# Mutations in a minibinder against a Bacillus CopG family regulator

An arginine stood out at the binding site of the target, a CopG family transcriptional regulator from Bacillus. It projected from a helix to meet both acidic and nonpolar side chains of a 68-residue helical minibinder. Nothing was measured: the structures were predicted, and each mutation was judged by how the model scored the interface.

Target sequence: MVEETVLKNNRVNLSLTNRQDSNLKRLAISINMKPSSLAVSLLDRGMYDKKMIKELEQERHIYSTQMIVSKGGGNKKINRVNLSLTDKQFMNLKRLSIKLNIRHTKLAALIIEKCLSNVQLINDLQNEYCTQKAYRIVPINKNGELTFTLIGRDDL

Starting binder sequence: DLIETLEDMAVDLQLEIQDKGLQIDKEKVAAAFLKYKRETKPDDDPEEVIEEFREILKEILEEAEASQ

In silico complex, binder last:
Amino acid sequence: MVEETVLKNNRVNLSLTNRQDSNLKRLAISINMKPSSLAVSLLDRGMYDKKMIKELEQERHIYSTQMIVSKGGGNKKINRVNLSLTDKQFMNLKRLSIKLNIRHTKLAALIIEKCLSNVQLINDLQNEYCTQKAYRIVPINKNGELTFTLIGRDDL
Amino acid sequence: DLIETLEDMAVDLQLEIQDKGLQIDKEKVAAAFLKYKRETKPDDDPEEVIEEFREILKEILEEAEASQ
Repeated sequence: MVEETVLKNNRVNLSLTNRQDSNLKRLAISINMKPSSLAVSLLDRGMYDKKMIKELEQERHIYSTQMIVSKGGGNKKINRVNLSLTDKQFMNLKRLSIKLNIRHTKLAALIIEKCLSNVQLINDLQNEYCTQKAYRIVPINKNGELTFTLIGRDDL
Repeated sequence: DLIETLEDMAVDLQLEIQDKGLQIDKEKVAAAFLKYKRETKPDDDPEEVIEEFREILKEILEEAEASQ
């Protein structure tokens, strides 16, 4: 009776590259959220994004193991993010995991990665939710890698 | 690369300040970073700039904690 509560009993642990972790932190602080809470929000949004799920379905052969050839190098995913999901969120993730034949932790990471690569989404989040008066986050492509950069509002 | 290092330092401090509920001091950190981003020149010594910026961030945090 006291609370509230939609329980978030389901833990999913993800690993992010340094760039993804940095971008997540920068975006989270600009909209006054904890990075882990933002990651859950992005995952939840992505699970209901029909276009994104269709893209993952079309690409699933790449993610299901056969096409994941260990190719040394590349961006190392060393930054852990622990997601706390409601039963509903976790159930949806597992249903999609089965539909797409992608392990649920990998699927969660893929959905979040696609959200963090979506320039329009990042700009929409800044326009609607940015709480910072002096700056906003601007996604900028540097050498093929999307970097979320703090830009002073006076600098446009 | 130096600017990105300063940016990461600022964001890390902003996250710490946010956890303590000090909204005004988050803006001070952002302002400090933006000043350094604008004024830092290519031939500045990165180690000196980083250390100078670290001291400024430290002062901001100390003032925020003292005002609690």

Each mutation was made in the working design, the best binder up to that point, and compared with it.

1. E7R reversed a charge on binder helix 1. The glutamate had formed a salt bridge with target R26 and rested against target L150, hydrogen bonding to its backbone. The mutant scored far below the working design. The model could not place it reliably, plausibly because the new arginine repelled target R26.

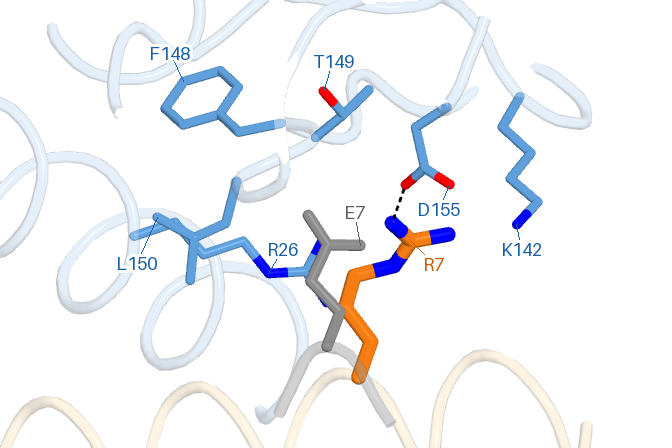
E7R, with the old side chain in gray, the new one in orange, and target residues including R26, T149 and L150 in blue. In every panel, a dashed line is a polar contact in that particular model; only those that persist from model to model count as bonds in the text.

2. K37Y put an aromatic ring on binder helix 2, where lysine had donated a hydrogen bond to the backbone of target L150. Computed binding went down sharply. No dependable arrangement of the complex emerged, suggesting that the rigid ring could not stand in for a flexible chain ending in an amine.

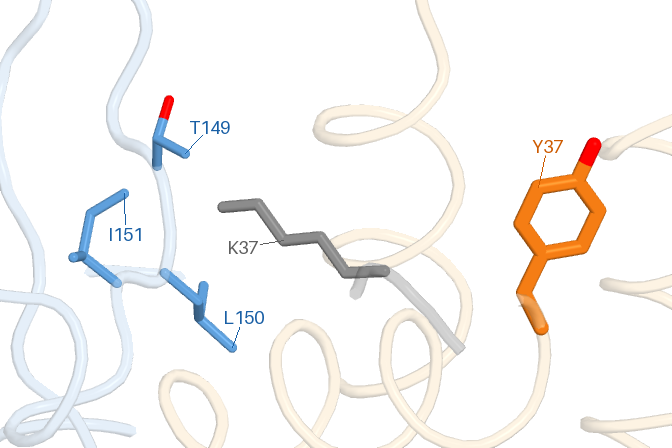
K37Y overlaid on the earlier design's pose, with target T149, L150 and I151.

3. A31E introduced an acid on helix 2, in place of an alanine with no persistent target contact. It was predicted to be helpful and entered the working design. The glutamate only grazed target A134, too little to explain the gain.

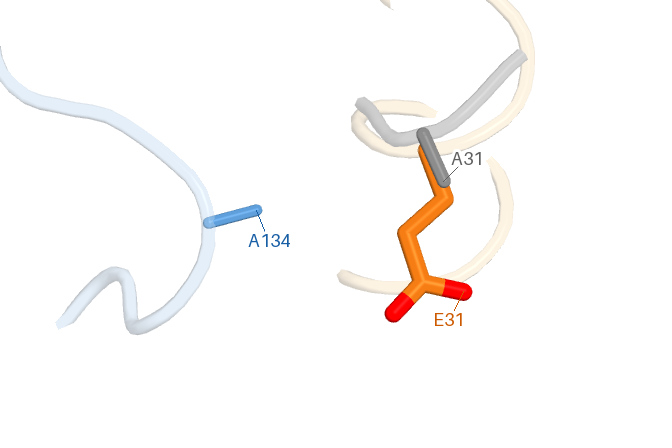
A31E with target A134.

4. Q23L exchanged a helix 2 glutamine, also without a lasting partner on the target, for leucine. This mutant was superior by the score and was carried forward. The leucine found no partner either, but binder K26 gained a hydrogen bond to the backbone of target I29, while binder D8 lost its bond to target S22. The benefit may have been indirect, through a shift in how the helices sat.

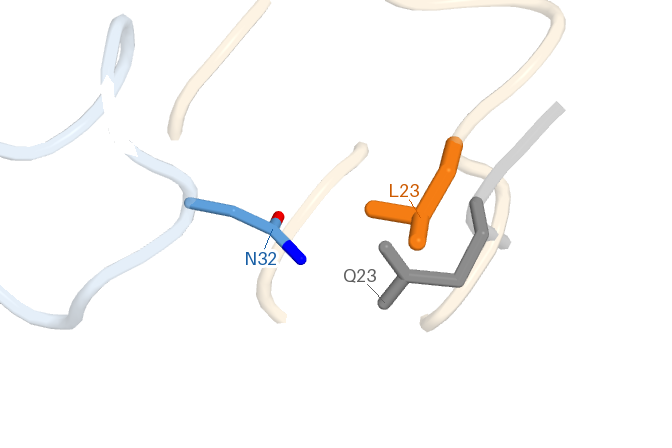
Q23L with target N32.

5. K37E swapped the lysine bonded to the backbone of target L150 for an acid. The prediction was that this was very harmful. The binder's placement became uncertain. A carboxylate cannot donate a hydrogen bond to a backbone carbonyl, and together with K37Y this pointed to a need for lysine's charged amine and reach.

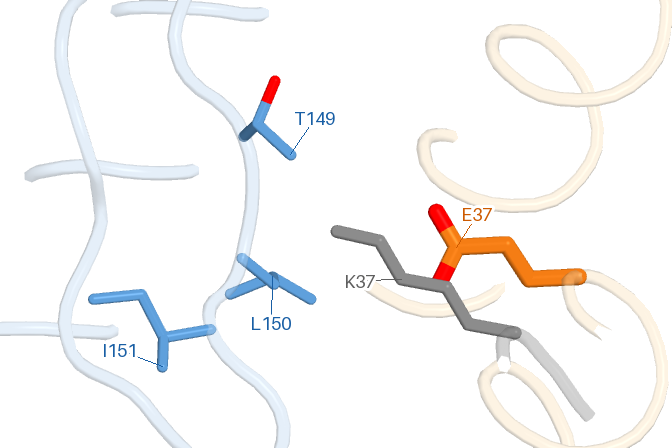
K37E with target T149, L150 and I151.

6. Q14M replaced a helix 1 glutamine that had lain against target I29. Computed binding went up greatly, and the methionine joined the working design. It kept the contact with target I29 and also reached target Y135, while binder E7 gained a hydrogen bond to target T149. A flexible, nonpolar chain probably suited the space between isoleucine and tyrosine better than a polar amide did.

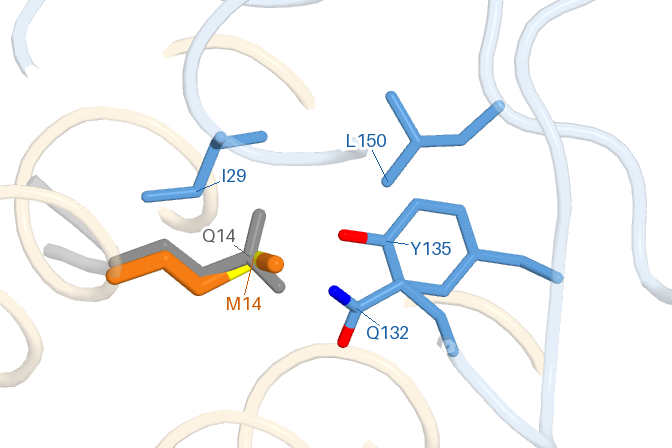
Q14M with target I29, Q132, Y135 and L150.

7. P46A removed a proline from helix 3, away from the interface. The mutant scored about level with the working design and was not kept. The alanine likewise stayed clear of the target, and binder Q18 lost contact with target I29 at no evident cost.

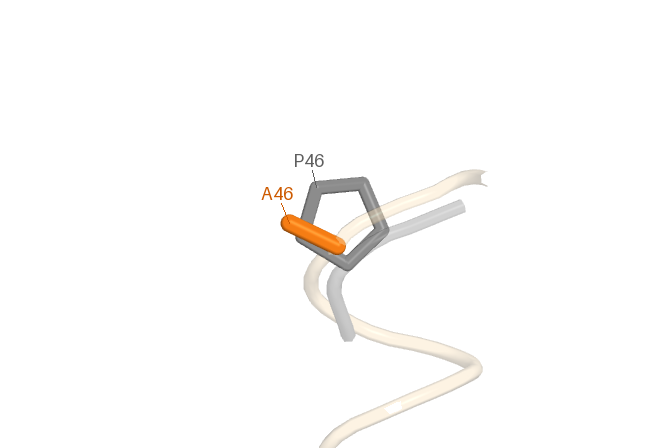
P46A, with no target residue near enough to be drawn.

8. E16K reversed the charge of a helix 1 residue that had not engaged the target. It was predicted to be harmless, but the glutamate stayed. The lysine made no lasting contact, which probably explained the tolerance, although binder M14 slipped away from target Y135.

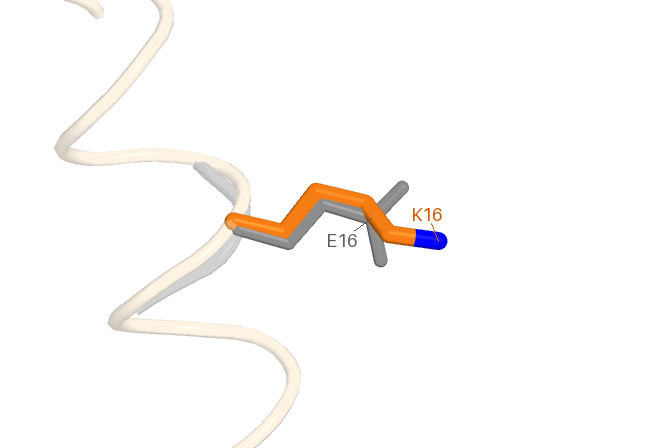
E16K, with no target residue within drawing range.

9. Q18H altered a helix 1 glutamine that had touched target I29 and N32 and hydrogen bonded to the backbone of target M33. By the score, the mutant was inferior. Histidine preserved the packing but not the hydrogen bond, perhaps because its ring could not match the amide's reach. Binder E31 settled against target A134, but other contacts disappeared, including that of binder M14 with target Y135.

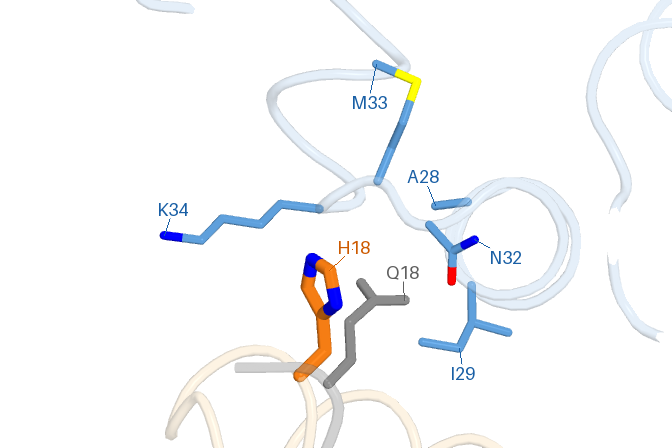
Q18H with target residues including I29, N32 and M33.

10. M14W enlarged the binder side chain lying against target I29 and Y135. Computed binding went down steeply. Tryptophan still touched both, but binder Q18 and K26 lost their hold on target I29, even as binder V11 reached it. The bulky ring seemed to crowd its neighbors off that isoleucine, so nonpolar character alone was apparently not enough.

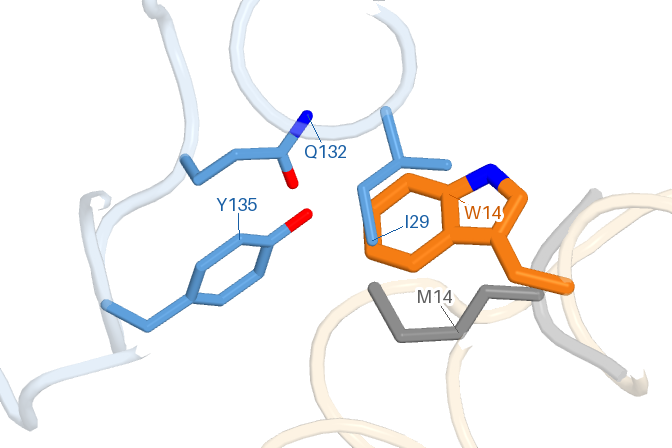
M14W with target I29, Q132 and Y135.

11. E7H substituted histidine for the glutamate that paired with target R26 and hydrogen bonded to target T149 and the L150 backbone. The mutant scored below the working design. Histidine retained the backbone bond but lost the salt bridge and the T149 contact. Binder E4 picked up target R26, while binder D1 and E4 both lost salt bridges to target K142. Charge probably mattered here, since a largely neutral residue cost less than the positive arginine had.

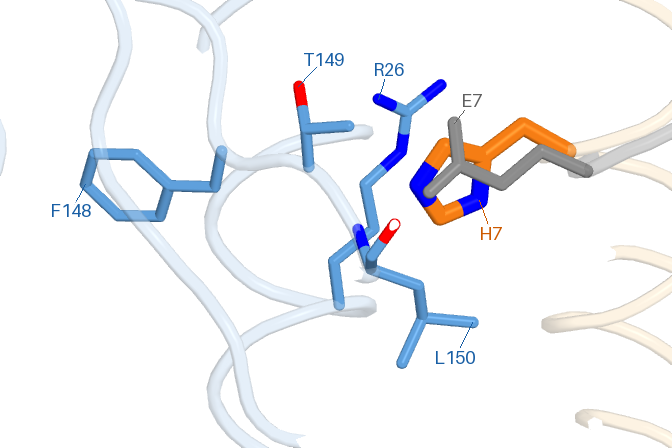
E7H with target R26, F148, T149 and L150.

12. V11Q placed an amide on helix 1, where valine had nestled against target K25 and R26. The result was far inferior by the score. Glutamine hydrogen bonded to target S22 and R26 but left target K25, which also lost its salt bridge to binder D12. The new bonds probably could not repay the loss of compact packing against the nonpolar stems of the basic side chains.

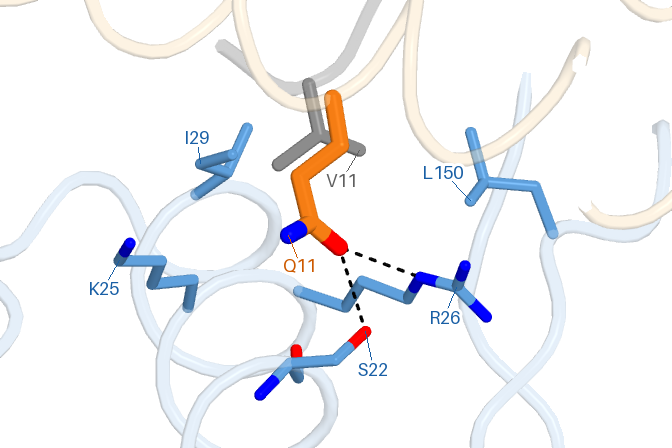
V11Q with target S22, K25, R26, I29 and L150.

13. A30F added a phenyl ring to a helix 2 alanine that had sat against target Y135. This was predicted to be very harmful. The ring touched target L150, I151 and G152 as well as Y135, but among other shifts, binder E7 lost its bond to target T149 and its packing against L150. The added bulk likely disturbed a close fit around the target's strand.

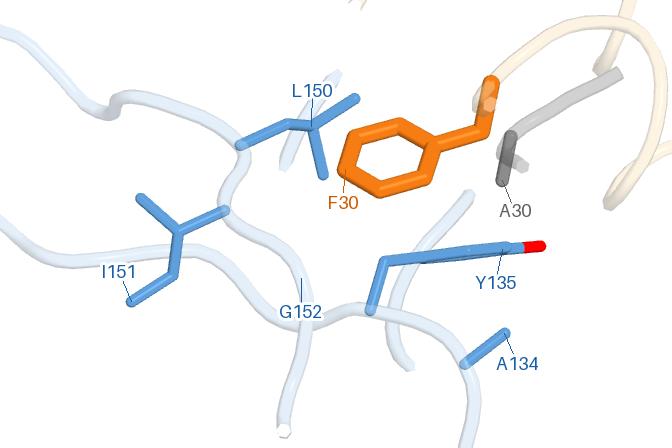
A30F with target A134, Y135, L150, I151 and G152.

14. D12E lengthened the helix 1 acid paired with target K25. Computed binding held about steady, and the aspartate remained in the working design. The salt bridge survived, presumably because the flexible lysine could accommodate either length.

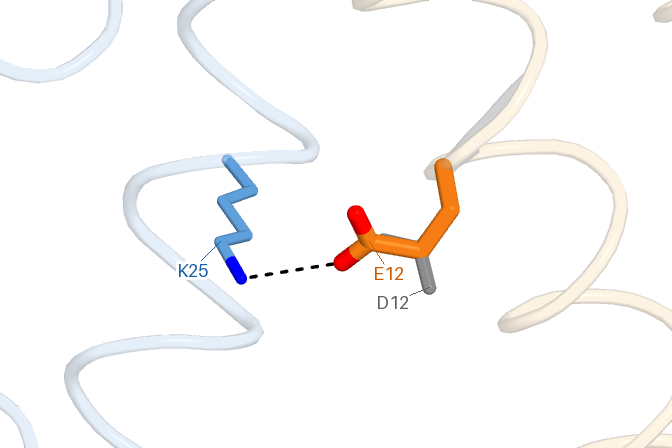
D12E with target K25.

15. E4D shortened an acid early in helix 1 that had formed salt bridges with target R19 and K142. The mutant scored much like the working design and was not adopted. Aspartate kept target R19 and exchanged K142 for R26, which also hydrogen bonded to the binder backbone here. This basic patch seemed to offer interchangeable partners.

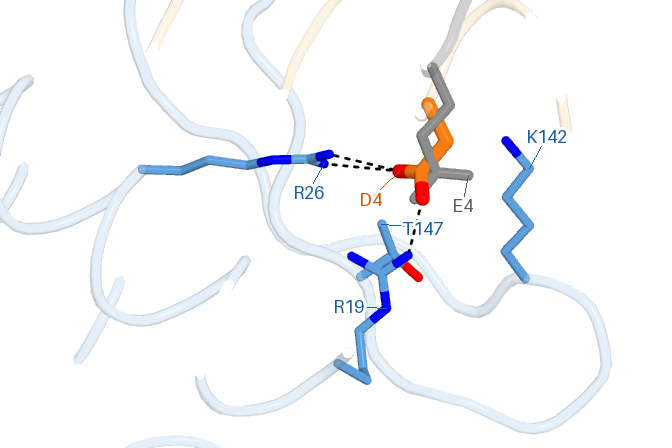
E4D with target R19, R26, K142 and T147.

16. E4N took the charge off the same position, the partner of target R19 and K142. It was predicted to be harmless, and the working design stayed as it was. Asparagine hydrogen bonded to target R19 and R26, suggesting that a neutral polar group could serve about as well as an acid.

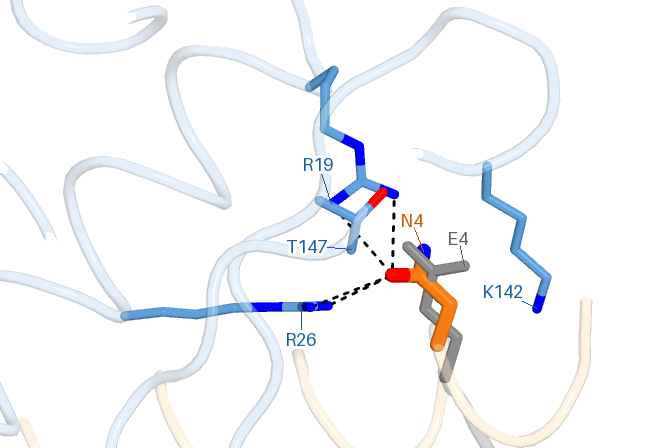
E4N with target R19, R26, K142 and T147.

The best design overall carried A31E, Q23L and Q14M, and it scored far above the starting binder, with a confidently predicted interface.

Final binder sequence: DLIETLEDMAVDLMLEIQDKGLLIDKEKVAEAFLKYKRETKPDDDPEEVIEEFREILKEILEEAEASQ

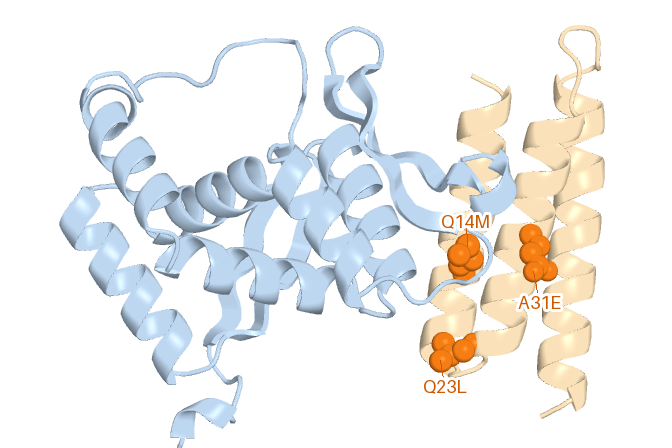
The whole final complex, with the target in pale blue, the binder in pale orange and the side chains that differ from the start as orange spheres.

The predictions favored a binder that met the target's basic helix with acids and covered target I29 with closely fitting side chains. On helix 1, they preferred glutamate at position 7 for target R26 and T149, a compact nonpolar valine at 11, and flexible methionine at 14 against target I29 and Y135. Glutamine at 18 and lysine at 37 supplied hydrogen bonds to the target's backbone, and small alanine suited position 30. Binder L23 and E31 were also favored, though their own contacts did not show why.

There was more latitude at binder position 4, which accepted either acid or asparagine, at 12, which accepted either acid, and at 16 and 46, outside the interface. The predictions argued against removing or reversing the charge at 7, putting tyrosine or an acid at 37, placing a longer polar chain at 11, or introducing rings at 14, 18 or 30, even where the replacement made new contacts.